A methionine at the very start of the target chain is the most distinctive residue of this site, offering both a flexible, greasy side chain and the backbone of a chain end. It belongs to a putative cupredoxin-like copper-binding protein from Allobranchiibius, possibly a single domain of it. Our binder is a nanobody. All structures and binding effects here are computed rather than measured, and may be mistaken.

Target: MTFTPGTYTFDVKNGGSATHALKIVGPGVDKSTSDIAAGKSATLTVTLKAGTYDVNCPVANHKMLGMDVKIKVA

Starting nanobody: QVQLQESGGGLEQPGGSLRLSCATSGVKFRDHSVGWYRQAPGKQRELVATFVTVAVIAYADFVEGRFTISRDNAKNTVYLQMNGLRPEDTAVYYCHAARRGFALLLTAGYWGQGTQVTVSS

Numbering is sequential along each chain, with no antibody scheme. At the outset, the binder's CDR2 and adjoining framework pair backbone to backbone with the target strand from Thr7 to Lys13, while binder side chains cover the target's Met1, Phe3, Tyr8 and Phe10. Each candidate makes replacements in the binder and is compared with the reference, the best design so far.

## Candidate 1: L105E

Leu105, in CDR3, only grazes the target's Met1. Is L105E predicted to make this binder stickier?

Result: Yes, stickier, and it becomes the reference. Glu105 also just grazes Met1, so contacts offer no explanation. Perhaps a largely exposed position suits a charged side chain better than a greasy one.

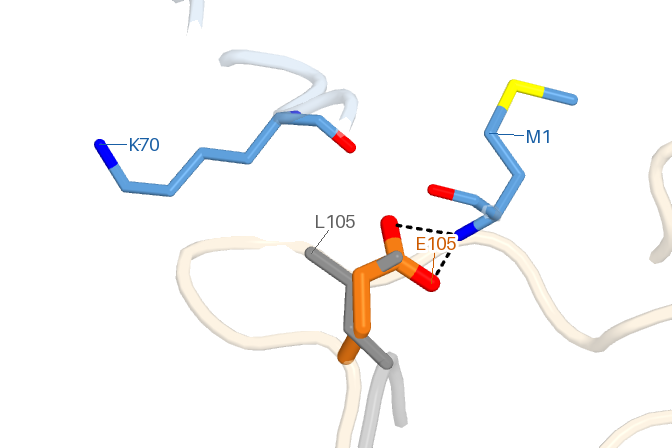
L105E near the target's Met1 and Lys70, with the old side chain gray, the new one orange and target residues blue. Only one of the repeated predictions is pictured each time, with dashes for its possible hydrogen bonds; the discussion ignores those that don't recur across predictions.

## Candidate 2: G109D

Gly109, also in CDR3, has no lasting contact with the target. Would you call G109D a gain or a loss for predicted binding?

Result: Seemingly a gain, and we keep it. Asp109 makes no lasting contact either. Replacing a flexible glycine may steady the loop, though that is conjecture.

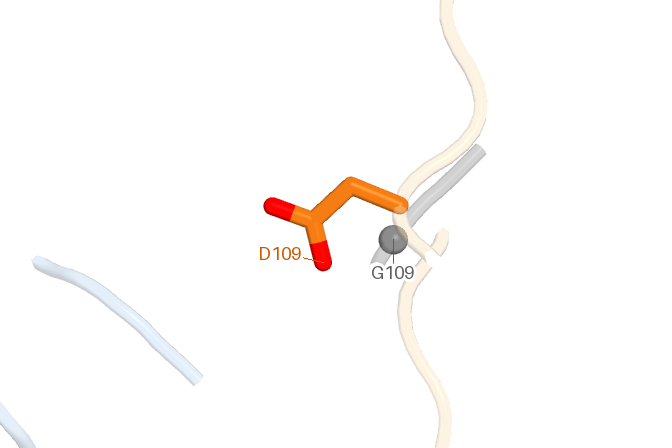
G109D, with no target residue close enough to draw.

## Candidate 3: R30K

Arg30, in CDR1, holds no steady contact with the target. How does R30K look for binding?

Result: Unremarkable, with predicted binding unchanged, so the reference stays. Lys30 likewise holds none, although the binder's Ala98 now meets the target's Met1. Exchanging positive side chains outside the interface probably matters little.

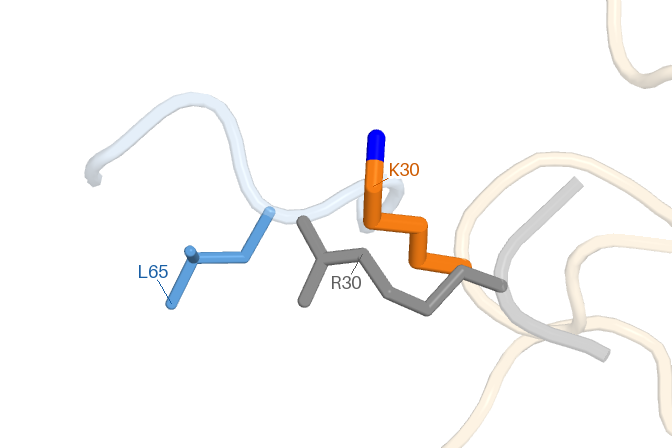
R30K and the target's Leu65.

## Candidate 4: A58V+L104G

Ala58, in CDR2, rests on the target's Phe3 and Phe10, while Leu104, in CDR3, has no stable partner. Should we expect A58V+L104G to make the binder stickier?

Result: Yes, stickier in the model, and both replacements carry forward. Val58 adds the target's Tyr8 to its contacts, and Gly104 forms a backbone hydrogen bond with the target's Lys70. The binder's Val52 reaches the target's Val69, and its His96 and Leu106 reach Met1. Meanwhile, the binder's Tyr37 and Leu47 lose hydrogen bonds, and Thr50 leaves the target's Phe3. Fuller packing among the aromatic rings or a closer CDR3 could each be responsible.

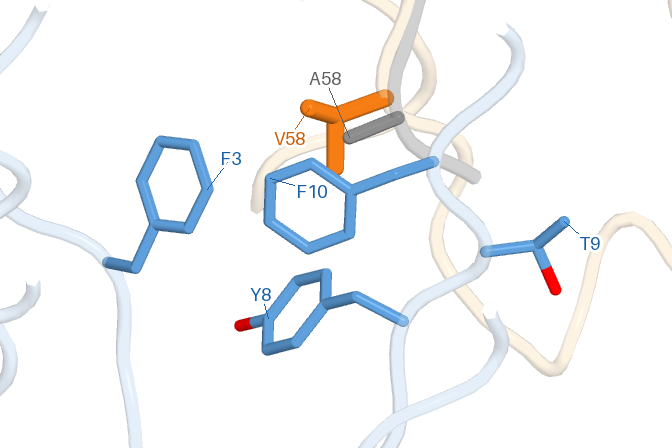
A58V beside the target's Phe3, Tyr8 and Phe10.

## Candidate 5: V58K+L106T

Val58 sits against the target's Phe3, Tyr8 and Phe10, and Leu106 against its Met1 and Val69. Is V58K+L106T a predicted gain or loss?

Result: Seemingly a large loss, and we discard it. The model cannot place the binder with confidence, so there are no new contacts to read. Both replacements put polar groups on hydrophobic surfaces, and this pair alone cannot tell us which matters more.

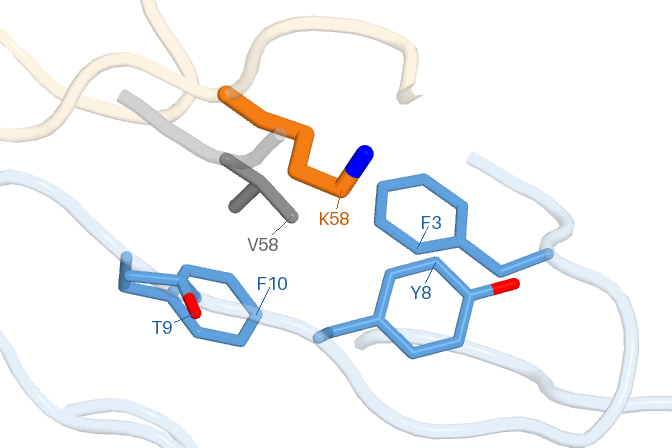
V58K with the target's Phe3, Tyr8 and Phe10.

## Candidate 6: D109N

In the current reference, Asp109 hydrogen-bonds to the backbone of the target's Met1. How does D109N look?

Result: Unremarkable; computed binding holds level, and Asp109 stays. Asn109 makes the same bond, suggesting that a polar group of this size serves with or without a charge.

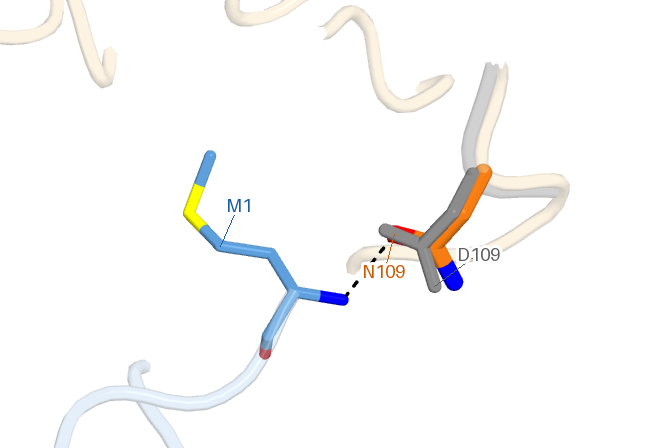
D109N next to the target's Met1.

## Candidate 7: I57N+G104I

Ile57 pairs through its backbone with the target's Asp11, as Gly104 does with the target's Lys70. Does I57N+G104I make the modelled binder stickier?

Result: No, far less sticky, and neither replacement is kept. Asn57 preserves its backbone bond, but Ile104 has no steady contact. The binder's His96 and Leu106 come off the target's Met1, and Leu106 off Val69, although its Tyr37, Thr50 and Val52 regain earlier contacts. A bulky residue at 104 may dislodge CDR3, but asparagine's weaker preference for strands could also contribute.

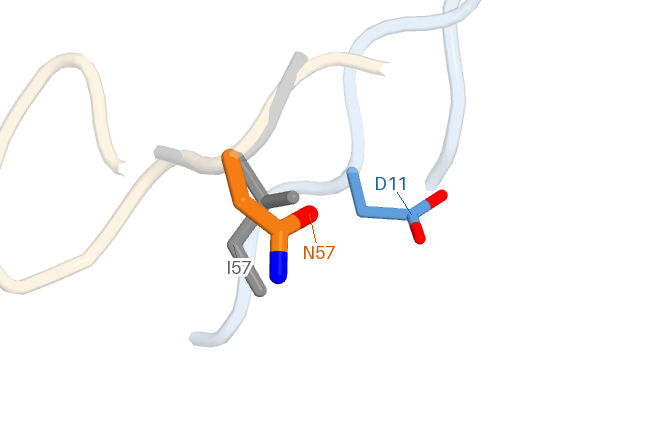
I57N alongside the target's Asp11.

## Candidate 8: A103S

Ala103, in CDR3, just brushes the target's Lys70. In your view, is A103S a gain or a loss?

Result: Seemingly neither; the prediction is a wash, and the reference stands. Ser103 brushes the same lysine, its hydroxyl apparently finding no lasting partner.

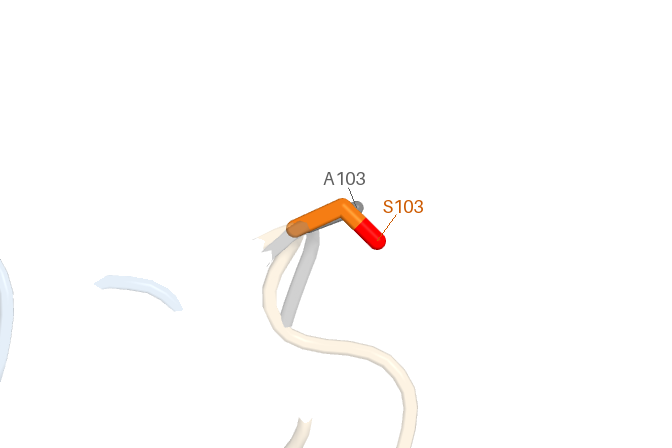
A103S, with no target residue within drawing range.

## Candidate 9: E105D

Glu105 now lies at the fringe of the target's Lys70. How does E105D look for binding?

Result: Unremarkable, with no predicted change, so we retain Glu105. Asp105 is equally marginal. Both acids outdo or match the reference they face, which fits a preference for polarity over any precise reach.

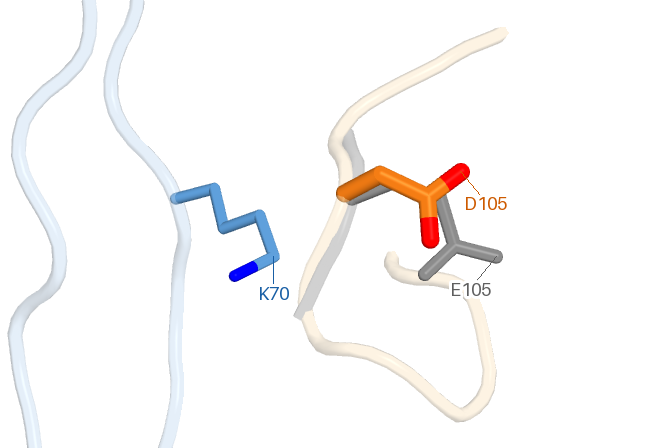
E105D near the target's Lys70.

## Candidate 10: R100P

Arg100, in CDR3, leans on the target's Val69. Is R100P expected to make the binder stickier?

Result: No, less sticky in the prediction, and Arg100 remains. Pro100 still touches Val69, and the binder's Tyr37 recovers its hydrogen bond to the target's Thr2 backbone. The contacts do not account for the decline; proline's rigid ring may strain the loop.

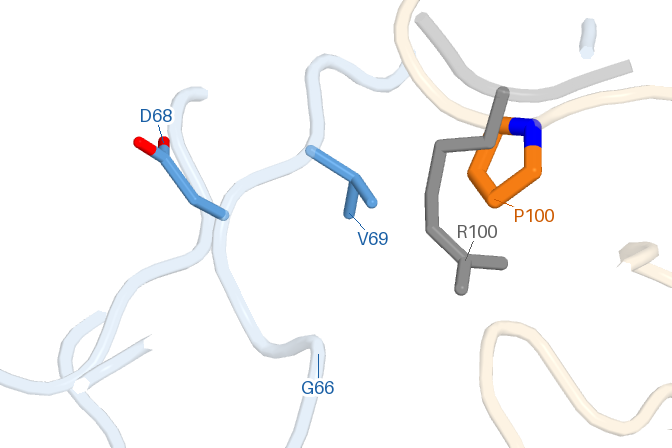
R100P by the target's Gly66, Asp68 and Val69.

## Candidate 11: V52L

Val52, in CDR2, touches the target's Val69. Would you judge V52L a gain or a loss?

Result: Seemingly a wash for predicted binding, so Val52 stays. Leu52 reaches the target's Phe10 and Ile71 as well as Val69. The binder's Val56 gains Phe10 and its Tyr37 bonds to Thr2, but its Thr53 slips off Val69. There appears to be room for leucine, without any reward for filling it.

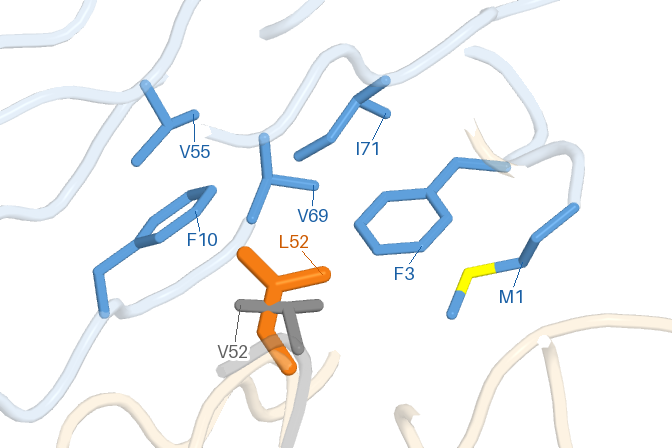
V52L among the target's Phe10, Val69 and Ile71.

## Candidate 12: L106F

Leu106 bridges the target's Met1 and Val69. How does L106F look for binding?

Result: Promising: predicted binding improves, and this is the new reference. Phe106 bridges the same pair, and its broad ring plausibly covers them more fully. Elsewhere, the binder's Tyr37 bonds to the target's Thr2 and its Thr50 returns to Phe3, while its Thr53 leaves Val69.

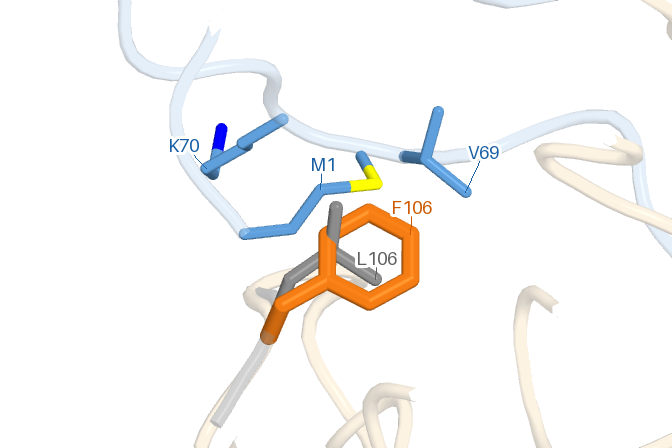
L106F with the target's Met1, Val69 and Lys70.

## Candidate 13: F106E+D109G

Phe106 covers the target's Met1 and Val69, and Asp109 bonds to the Met1 backbone. Does F106E+D109G make for a stickier prediction?

Result: No, less sticky, and the reference holds. Glu106 touches Met1 and bonds to its backbone but gives up Val69, while Gly109 has no steady contact. The binder's Tyr37 and Thr50 also lose their partners. The new bond probably cannot repay these losses, though we cannot divide the cost between the replacements.

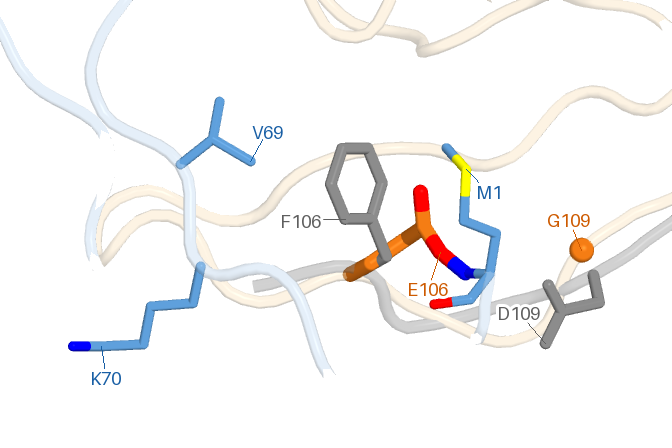
F106E+D109G around the target's Met1, Val69 and Lys70.

## Candidate 14: H96K

His96, at the base of CDR3, lies against the target's Met1. Is H96K a gain or a loss for modelled binding?

Result: Seemingly a loss, so His96 stays. Lys96 only skims the target's Met1 and Thr2, and the binder's Tyr37 and Asp109 lose their hydrogen bonds to those residues. A compact ring likely seats the chain end better than a long, positive side chain does.

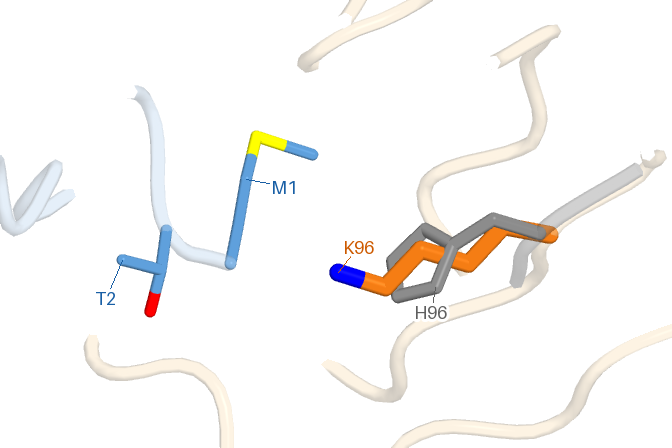
H96K beside the target's Met1 and Thr2.

## Candidate 15: I57Y

Ile57 holds the target's Asp11 through the backbone. How does I57Y look?

Result: Poor; predicted binding deteriorates, and we keep Ile57. Tyr57 preserves the bond and lies against the target's Asp11 and Lys13, while the binder's Tyr59 loses its contact with Asp11. Touching more residues is evidently no guarantee. Isoleucine's branched shape, well suited to strands, may support the pairing better.

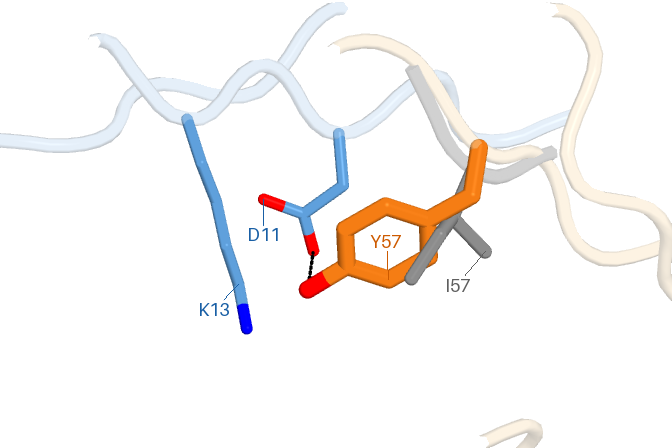
I57Y against the target's Asp11 and Lys13.

## Candidate 16: T53S

Thr53, in CDR2, rests on the target's Gly66 and hydrogen-bonds to its backbone. Is T53S predicted to make the binder stickier?

Result: No, about equally sticky, and Thr53 remains. Ser53 keeps both interactions, and the binder's Val52 picks up the target's Met1. The shared hydroxyl seems sufficient, with threonine's methyl adding little.

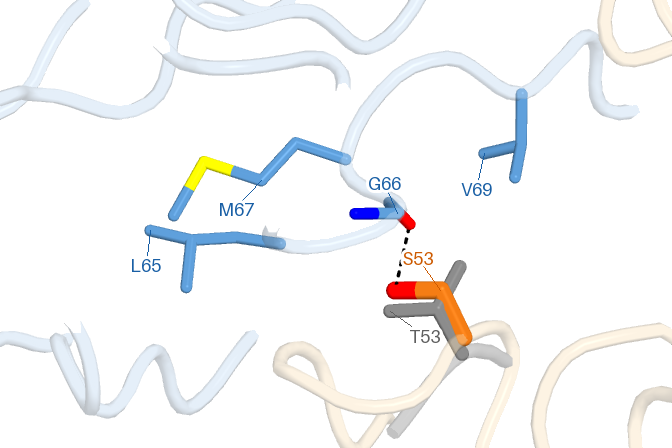
T53S at the target loop containing Gly66.

## Candidate 17: G104V+D109S

Gly104 bonds to the backbone of the target's Lys70, and Asp109 to that of Met1. Would you expect a gain or a loss from G104V+D109S?

Result: Seemingly a loss in the model, and both are dropped. Val104 keeps the bond and touches the target's Asp68, Val69 and Lys70, with the binder's Glu105 also meeting Lys70. However, Ser109 has no steady contact, and the binder's Thr50 leaves the target's Phe3. Serine may be too short to reach Met1, or valine may shift the loop unfavorably.

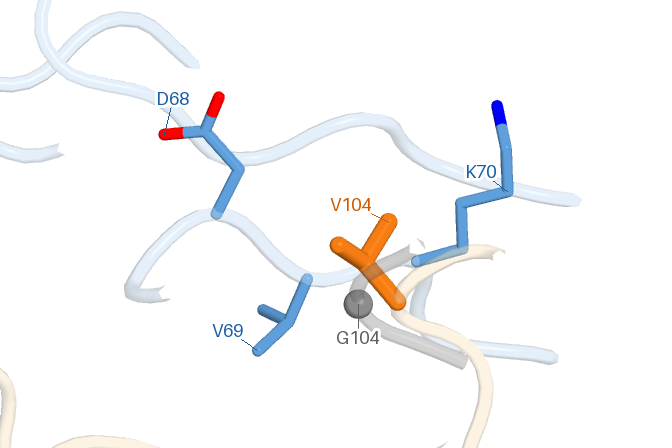
G104V by the target's Asp68, Val69 and Lys70.

## Candidate 18: Y59S

Tyr59, in CDR2, pairs with the backbone of the target's Thr9 and lies over Asp11. How does Y59S look for binding?

Result: Unremarkable, with computed binding unchanged, so the reference stays. Ser59 gives up Asp11 but keeps the pairing, suggesting that the backbone does the useful work here.

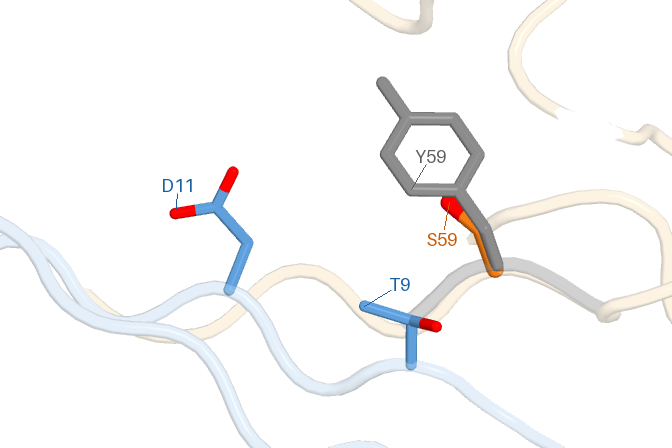
Y59S opposite the target's Thr9 and Asp11.

## Candidate 19: V58K

Val58 nestles among the target's Phe3, Tyr8 and Phe10. Does V58K alone make the modelled binder stickier?

Result: No, far less sticky, and Val58 stays. As in candidate 5, no reliable placement emerges, so this replacement suffices for a large predicted loss without L106T. Burying a long, charged side chain in the aromatic cluster is the likely obstacle.

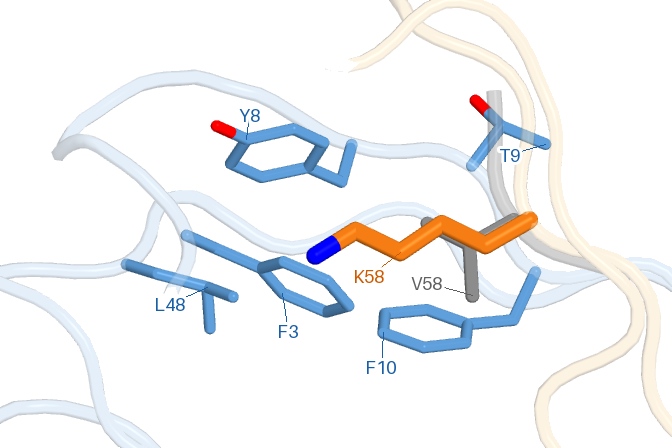
V58K amid the target's Phe3, Tyr8, Phe10 and Leu48.

## What the target asks of a binder

The best design overall is candidate 12, carrying A58V+L104G+L105E+L106F+G109D. It is predicted to bind far better than the start, with a confidently modelled interface.

Final nanobody: QVQLQESGGGLEQPGGSLRLSCATSGVKFRDHSVGWYRQAPGKQRELVATFVTVAVIVYADFVEGRFTISRDNAKNTVYLQMNGLRPEDTAVYYCHAARRGFAGEFTADYWGQGTQVTVSS

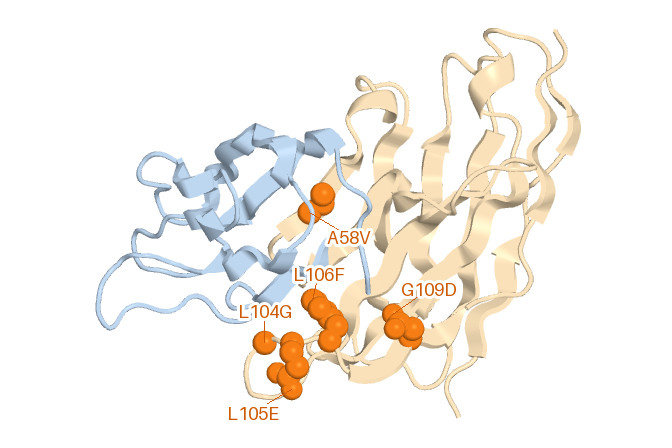
The final complex, with the target pale blue, the binder pale orange and side chains that differ from the start as orange spheres.

The predictions favor a binder that pairs along the target's Thr7 to Lys13 strand, using the backbones of binder residues 55, 57, 59 and 61. Isoleucine is preferred to tyrosine at 57, while 59 tolerates a small side chain. Beside this strand, the target's Phe3, Tyr8 and Phe10 call for a compact hydrophobic residue such as valine at binder position 58, supported by Leu47 and Thr50.

At the target's Met1 and Val69, the predictions favor phenylalanine at binder position 106, histidine at 96, and aspartate or asparagine at 109 to hold the Met1 backbone. Valine or leucine suits 52, a small hydroxyl suits 53, and either acid suits 105. Glycine at 104, bonded to the target's Lys70, is the best-supported choice, although it is never tested alone.

Above all, the predictions argue against lysine at binder position 58. They also disfavor lysine at 96 and proline at 100 and, less certainly because these come in paired replacements, polar residues at 106 and branched ones at 104.